# Mutating an antibody Fv against a DUF427 domain-containing protein

The target was a DUF427 domain-containing protein from Dikarya.

Target sequence (residues unprefixed): MSCATAKIGKTVLAKTDQWECVEGNVYFPRSSLQDSTGAFSLVKCDASTHCPWKGKASYYDIVIAETETVISEAAWYYEEPYKAAQNIKDYIAFYKNKVDVVVVVE

Starting Fv (heavy chain H:, light chain L:, each numbered sequentially): VH: EVQLLQSGAELVRPGALVKLSCKASGFPVKYLLIHWVKQRPEQGLEWFGWIFAETNLIIYDPKFQGKASITADTSSNTAYLQLSSLTSEDTAVYYCAGRILYDESERYWGQGTSVTVSS VL: DVLMTQTPLSLPVSLGDQASISCRSSQSLVDINGDILLEWYLQKPGQSPKLLIYKASNRSSGVPDRFSGSGSGTDFTLKISRVEAEDLGVYYCFQRAKGPKTFGGGTKLEIK

Structure prediction before any mutation:
């Protein structure tokens, strides 16, 4: 009955019963993204950061389709994580100050 | 300078199909939000859809689903509007209008394509 | 669908007059970022529409400062402080905040 959900307003970005939690961040598998509904898009941007044990993070802006609203640098992922972070390869995490991330554990 | 050049006027019969083009220059069509707007004679403007080819996002006003098909071809830098099952109500000028996603201060309008549906 | 109601339908003025055009939306036009997704367009006879104002109050590039937009909630106004002959045409408000994007019915600015 556990579920993780990422939303902006009424727009559901991801929903899954299988996720990874790393350093307090919820990492969603790509299969859980609701981007085929036409409600939003992920647009890769030029931002990157580096974590000594996870590797280089790439970033997305989120575009809300209805309003064409851009939420800048709202999500990140590791395309080529280091060995210790292979469990989150290509998974997507969202900044909680920009995206409503809710986890229900039962 | 971003410019949108639309295809020439069309005179067509009821029930026919027409495909209108909107060629971008000065910027890749892949990175433009391309909106389509209809204006019937002596009437106002009516938005009916848009495409963002970078992410394959295409949105229609439900009233135009089945009537309009919006596509883009990034290799020719051209967006397209296909109208099917034409009736006299489809007689209008059709505009394409582009916007760079991150630049709200500019819009790039094509010159419009006149479509006349005549029996 | 969000209904956009413009008044007046026709606005005859003399050159140099102030003009004011009203636009009312049936729903709030505020997005998740707090921006008001209301635009103003001018369509001159035989031409494509041109953007004047975006996000309710910001002038597009090259638009003279005699044009100003204001408003909040559901009530919006476009003002032209000194009408010039080049300002003739039909003015449209446009919302892109909710559902199918919609234009107002238009206001024709005419010089006597």

All structures and outcomes here were computed predictions, with nothing measured experimentally.

## Variant 1

The mutations were H:Arg99→Lys + L:Asn33→Arg + L:Lys101→Arg. Originally, H:Arg99 and L:Lys101 formed salt bridges with Glu68, while L:Lys101 and L:Asn33 hydrogen-bonded to the backbones of Glu66 and Val70, respectively. The variant was predicted to be comparable to the starting design, which remained the reference, meaning the best design so far.

All those bonds survived, suggesting that either basic side chain could pair with Glu68. L:Arg101 also packed against Glu68 and L:Arg33 against Thr69 and Ile71, while L:Asp31 lost contact with Thr67.

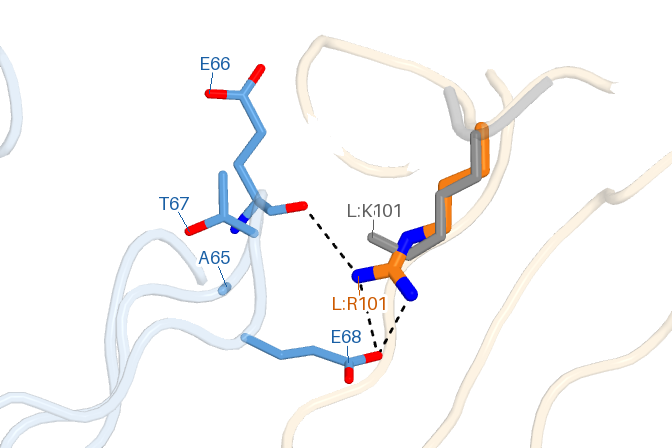
L:Lys101→Arg, with the old side chain gray, the new one orange, and target residues Ala65 to Glu68 blue. Each close-up shows one of several predicted models, with close polar atoms joined by dashes; some don't hold up in repeat predictions, and the text doesn't count them.

## Variant 2

H:Leu57→Lys replaced a CDR-H2 leucine that lay against Gly38 and Ala65. With this mutation, the target was expected to find the Fv a looser partner, and the leucine was kept.

The lysine retained only Gly38, although H:Ile59 picked up Ala65 and H:Trp50 gained a hydrogen bond to Glu68. A charged side chain probably suited these small, uncharged loop residues less well than leucine.

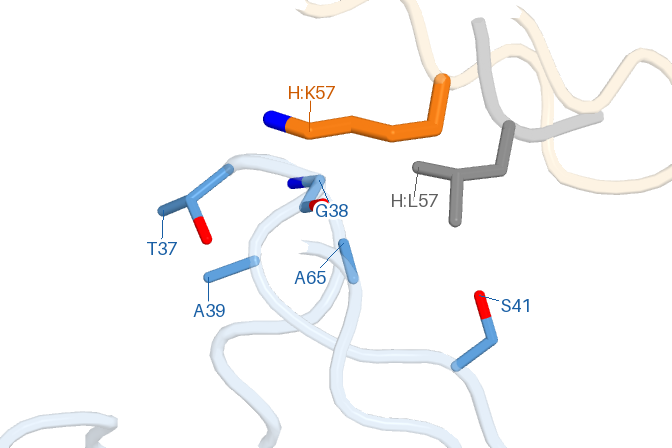
H:Leu57→Lys beside Gly38, Ala39 and Ala65.

## Variant 3

H:Thr55→Val swapped a hydroxyl for a methyl on a CDR-H2 residue that touched and hydrogen-bonded to Ser41. Predicted affinity stayed near the baseline, leaving the reference unchanged.

Valine kept the packing and lost the hydrogen bond. Since the two side chains have similar shapes, the fit against this strand may have mattered more than the bond.

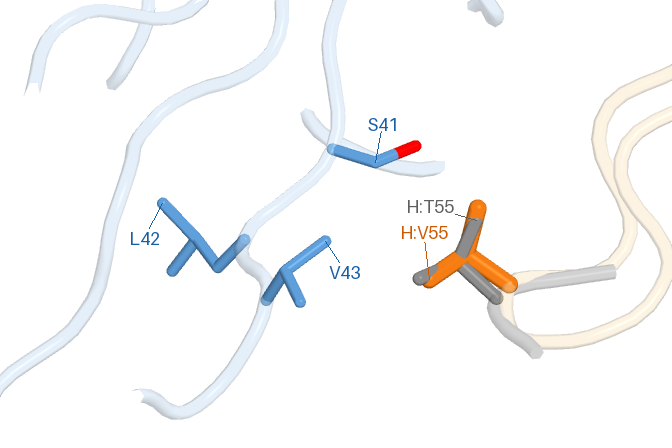
H:Thr55→Val beside Ser41, Leu42 and Val43.

## Variant 4

This variant combined H:Leu33→Ile + H:Tyr102→Phe + L:Leu37→Tyr. The leucines had contacted Glu68 and Thr67, respectively, while H:Tyr102 lay against Val70 and Asp61, hydrogen-bonding to the latter. The computed outcome was a large decline in binding, and the set was dropped.

H:Ile33 and H:Phe102 kept their packing, but the Asp61 bond disappeared. L:Tyr37 reached both Thr67 and Thr69, L:Asp31 lost both, and L:Ile32 traded Ile8 for Gly9. The bulky tyrosine may have crowded CDR-L1, though no mutation's effect was isolated.

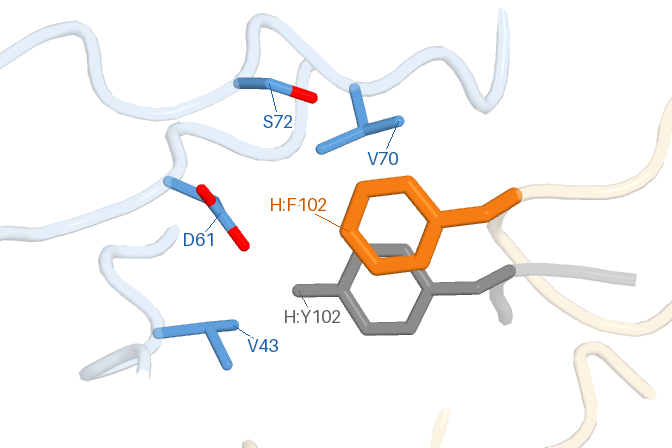
H:Tyr102→Phe beside Asp61, Val70 and Ser72.

## Variant 5

H:Leu32→Met + L:Ile32→Val + L:Lys98→His altered the interface's margins. H:Leu32 had no persistent target contact, L:Ile32 rested on Ile8, and L:Lys98 grazed Glu66. The modelled binder was on a par with the reference and did not replace it.

Valine still reached Ile8, histidine grazed Glu66, and methionine found no lasting partner. The preserved contacts probably explained the similar result.

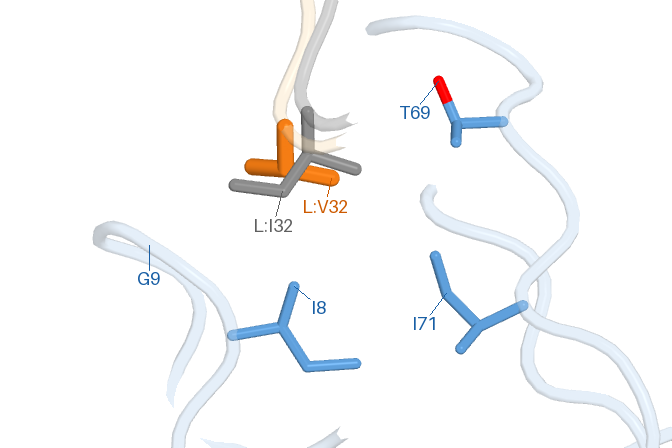
L:Ile32→Val beside Ile8, Gly9 and Ile71.

## Variant 6

L:Asp31→Gly removed a CDR-L1 side chain that touched Thr67 and hydrogen-bonded to Thr69. The target was predicted to find this Fv an essentially unchanged partner, so the reference stood.

Glycine made no lasting contact. Elsewhere, L:Ile32 reached Ile64, H:Ile59 reached Ala65, and H:Arg99 bonded to the Glu68 backbone. Either the aspartate contributed little or these gains offset its loss.

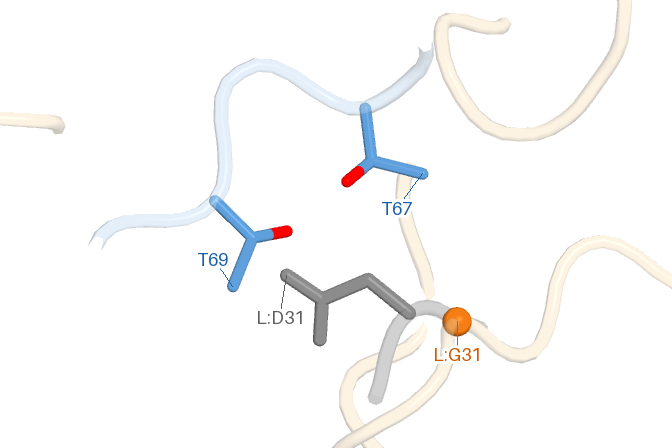
L:Asp31→Gly beside Thr67 and Thr69.

## Variant 7

Next came H:Leu33→Lys + H:Leu57→Tyr + L:Lys101→Asn. H:Leu33 had touched Glu68, H:Leu57 had covered Gly38 and Ala65, and L:Lys101 had bonded to the Glu68 carboxylate and Glu66 backbone. Relative to the reference, the combination lowered predicted affinity and was not kept.

The Fv shifted on the target. H:Lys33 formed a salt bridge with Glu68 and bonded to the Ala65 and Glu66 backbones, and H:Tyr57 added Ala39. However, L:Asn101 disengaged, H:His35 lost its bond to Glu68, and H:Thr55 left Ser41. The relocated positive charge apparently could not make up for the disturbed network.

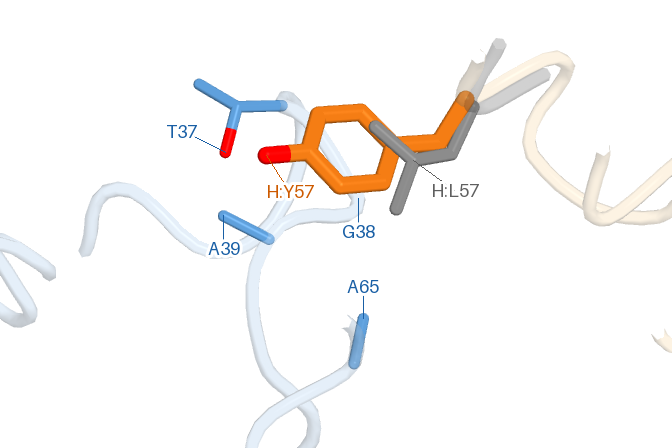
H:Leu57→Tyr beside Gly38, Ala39 and Ala65, with the old binder overlaid on the new pose.

## Variant 8

L:Gly99→Leu added a side chain in CDR-L3, where the glycine backbone had hydrogen-bonded to Glu66. The predicted outcome for binding was an improvement, and this variant became the reference.

Leucine packed against Glu66 in place of the hydrogen bond, with no other contacts changing. Glutamate has a nonpolar stretch beneath its charged tip, and covering that stretch may have supplied the gain.

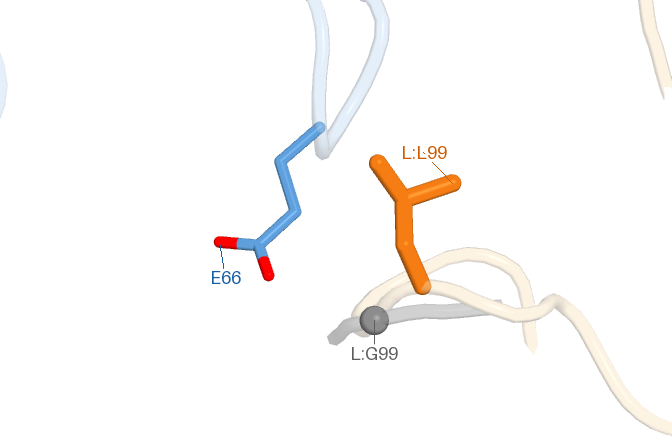
L:Gly99→Leu beside Glu66.

## Variant 9

H:Leu33→Ile + H:Phe52→Leu + H:Glu104→Asp changed each heavy-chain CDR. H:Leu33 had rested on Glu68, H:Phe52 had brushed Val43, and H:Glu104 had lacked a regular target partner. This binder was predicted to be stronger than the reference, and all three mutations were carried forward.

H:Ile33 stayed on Glu68, H:Leu52 lightly touched Val43 and Val63, and H:Asp104 remained uninvolved. Glu68 gained a backbone bond from H:Arg99 and packing from L:Lys101, while H:Ile59 reached Ala65 and L:Ile32 lost Ile8. The loops may have settled more closely around Glu68, but no single mutation could be credited.

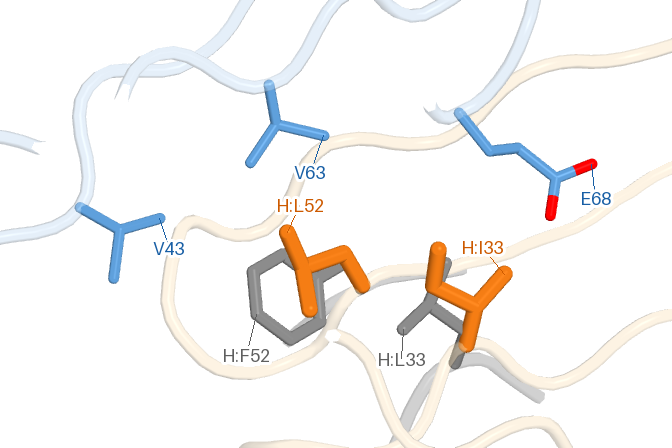
H:Leu33→Ile + H:Phe52→Leu beside Val43, Val63 and Glu68.

## Variant 10

L:Asn33→Tyr replaced a CDR-L1 asparagine that by now only skimmed Thr69. The target was expected to find the resulting Fv a tighter partner, and it became the reference.

Tyrosine lay against Thr69 and L:Ile32 regained Ile8, while L:Asp31 lost Thr67 and Thr69. The broad ring and the restored hydrophobic contact probably outweighed those losses, consistent with the tolerated removal of the aspartate in variant 6.

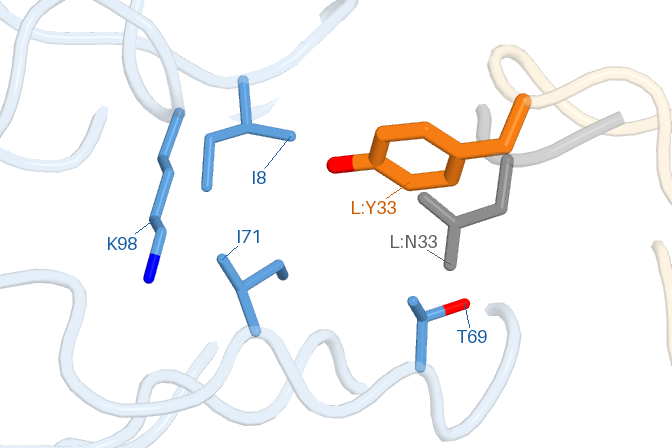
L:Asn33→Tyr beside Ile8, Thr69 and Ile71.

## Variant 11

L:Ile32→Ala shortened a side chain that covered Ile8 and Gly9. Computed affinity fell below the reference baseline, so isoleucine stayed.

Alanine kept only Ile8. L:Tyr33 gained Ile8 and Ile71, but H:Leu101 lost Val43. Given that valine had been tolerated within variant 5, this position seemed to need more hydrophobic bulk than a methyl group.

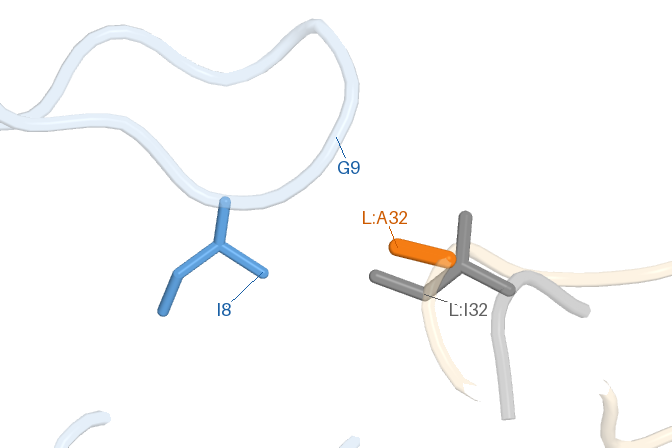
L:Ile32→Ala beside Ile8 and Gly9.

## Variant 12

L:Tyr33→Ile + L:Leu37→Trp + L:Leu99→Ile changed residues lying against Thr69, Thr67 and Glu66, respectively. The result was a decline in modelled binding, and the reference was retained.

L:Trp37 and L:Ile99 kept their partners, but L:Ile33 disengaged, L:Ile32 lost Ile8, and L:Lys101 lost its packing against Glu68. Undoing the contacts gained in variant 10 was a plausible cause. An aromatic replacement for L:Leu37 may also have disturbed CDR-L1, as suspected in variant 4.

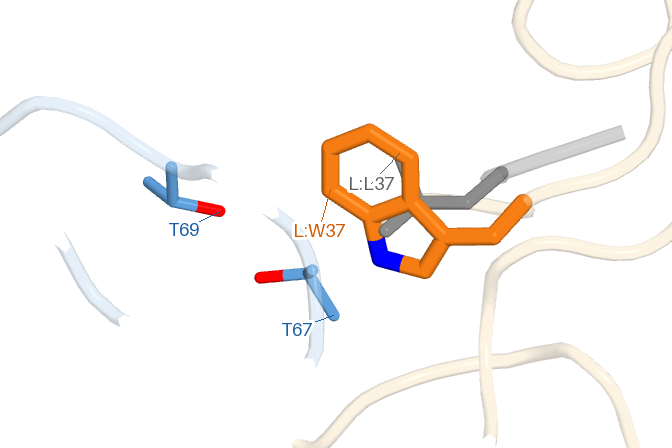
L:Leu37→Trp beside Thr67 and Thr69.

## Variant 13

The mutations were H:Ile33→Arg + H:Thr55→Leu + L:Tyr33→Arg. H:Ile33 had touched Glu68 and L:Tyr33 had touched Thr69, while H:Thr55 contacted Val43 and hydrogen-bonded to Ser41. This binder was predicted to be far weaker than the reference and was discarded.

H:Arg33 added a salt bridge to Glu68, and L:Arg33 contacted Thr69, Ile71 and the Val70 backbone. H:Leu55 kept the packing without the hydrogen bond. Meanwhile, H:Leu52 lost Val63, H:Ile59 lost Ala65, and H:Arg99 lost its Glu68 backbone bond. Another large cation may have crowded an already paired glutamate, although the three effects could not be separated.

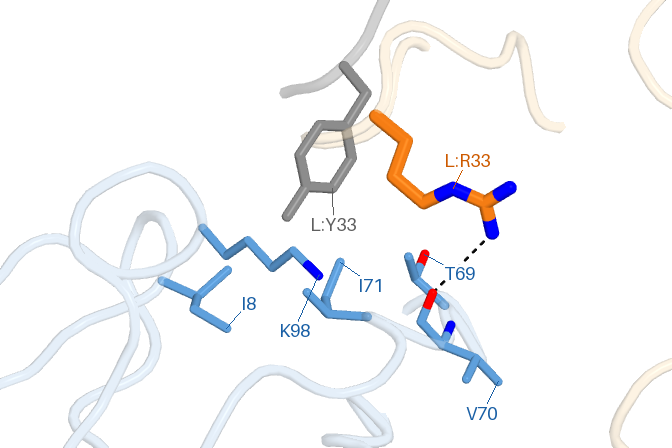
L:Tyr33→Arg beside Thr69, Val70 and Ile71.

## Variant 14

L:Arg96→Val replaced a CDR-L3 arginine that hydrogen-bonded to the Thr67 backbone. In the prediction, the target found this Fv much the same partner, and the reference held.

Valine only brushed Glu66 and Thr67. The arginine's bond therefore seemed dispensable, perhaps because other residues already held this loop.

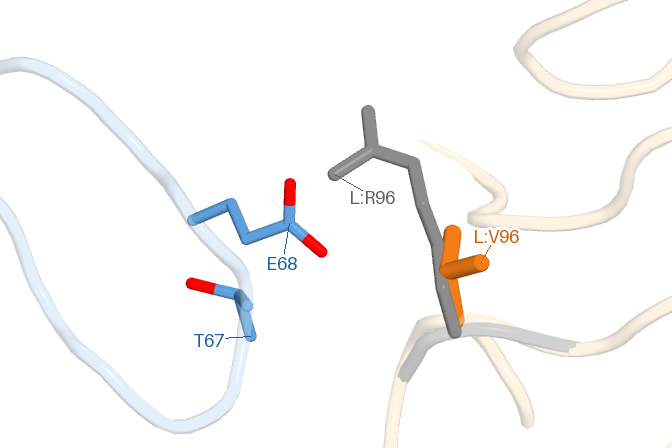
L:Arg96→Val beside Thr67 and Glu68.

## Variant 15

L:Arg96→Lys exchanged the same partner of the Thr67 backbone for a shorter cation. This kept predicted affinity around the baseline, and arginine was retained.

Lysine formed a salt bridge with Glu68 instead, while H:Leu52 lost Val63. With H:Arg99 and L:Lys101 already on that glutamate, further charge probably had little to add.

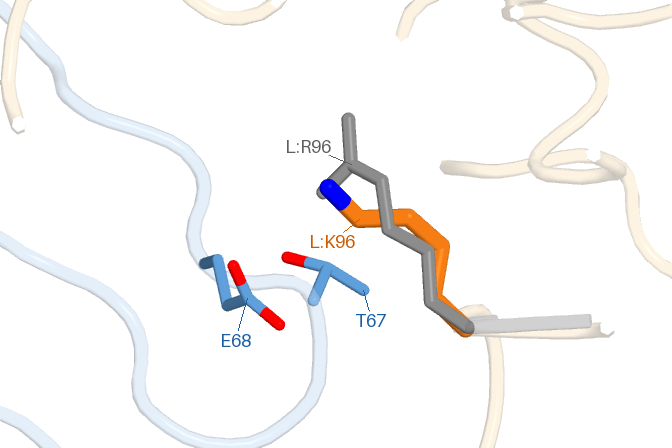
L:Arg96→Lys beside Thr67 and Glu68.

## Variant 16

H:Tyr102→Asn removed the CDR-H3 ring that lay against Asp61 and Val70 and hydrogen-bonded to Asp61. The computed outcome for binding was no clear change, so tyrosine stayed.

Asparagine gave up the packing but hydrogen-bonded to Asp61 and Ser72, and H:Tyr31 reached Val43. These contacts may have compensated for the ring.

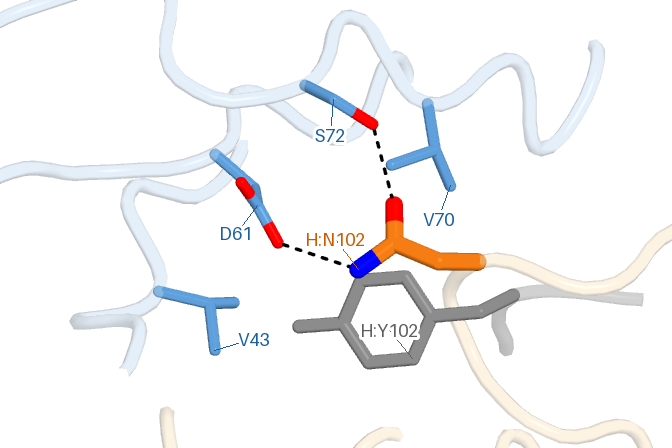
H:Tyr102→Asn beside Asp61, Val70 and Ser72.

## Variant 17

L:Ala97→Val enlarged a CDR-L3 residue in glancing contact with Glu66 and Thr67. The binder was predicted to be comparable to the reference and was not adopted.

Valine touched the same residues just as lightly, so its extra methyl groups probably buried little target surface.

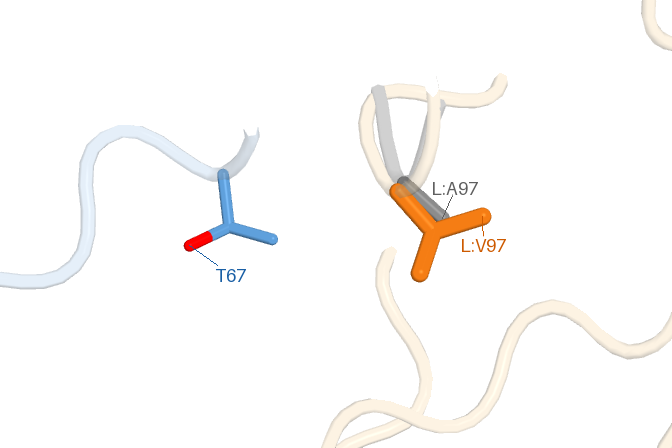
L:Ala97→Val beside Thr67.

## Final design

Variant 10 was the best overall, carrying H:Leu33→Ile + H:Phe52→Leu + H:Glu104→Asp + L:Asn33→Tyr + L:Gly99→Leu. Its interface was modelled with confidence, and its predicted binding was far better than that of the starting design.

Final Fv: VH: EVQLLQSGAELVRPGALVKLSCKASGFPVKYLIIHWVKQRPEQGLEWFGWILAETNLIIYDPKFQGKASITADTSSNTAYLQLSSLTSEDTAVYYCAGRILYDDSERYWGQGTSVTVSS VL: DVLMTQTPLSLPVSLGDQASISCRSSQSLVDIYGDILLEWYLQKPGQSPKLLIYKASNRSSGVPDRFSGSGSGTDFTLKISRVEAEDLGVYYCFQRAKLPKTFGGGTKLEIK

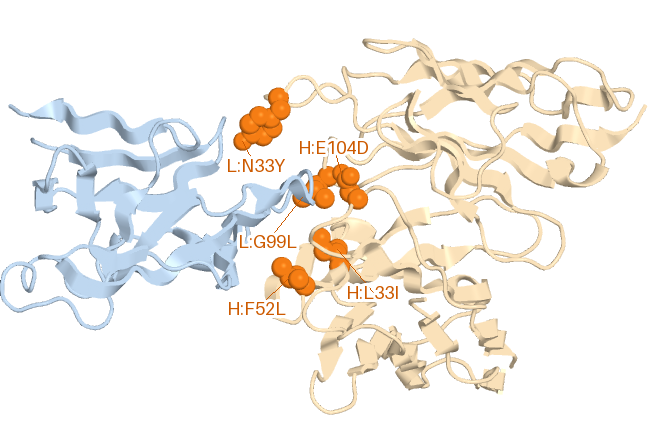
The final complex, with the target pale blue, the binder pale orange, and side chains differing from the start as orange spheres.

## What the target wanted from a binder

The predictions favored a polar network centered on Glu68, with salt bridges from H:Arg99 and L:Lys101, a hydrogen bond from H:His35, and packing from H:Ile33 and H:Trp50. Swapping lysine and arginine between the two charged positions was tolerated.

Around that center, they favored well-fitted hydrophobic or aromatic side chains. The clearest cases were L:Leu99 on Glu66, L:Tyr33 on Thr69, L:Ile32 on Ile8 and Gly9, and H:Leu57 on Gly38. H:Leu52 and H:Leu101 lay on the target's strand valines, though neither was tested alone. Opposite Asp61, either H:Tyr102 or H:Asn102 supplied a hydrogen bond, while the bonds made by H:Thr55, L:Asp31 and L:Arg96 appeared optional.

The predictions argued against replacing H:Leu57 with lysine or trimming L:Ile32 to alanine. Less certainly, because the mutations came in combinations, they disfavored a cation in place of H:Ile33, an aromatic in place of L:Leu37, and loss of the L:Lys101 charge. No variant that gave Glu68 a new salt-bridge position improved predicted binding, and the clearest gains came from packing against its neighbors.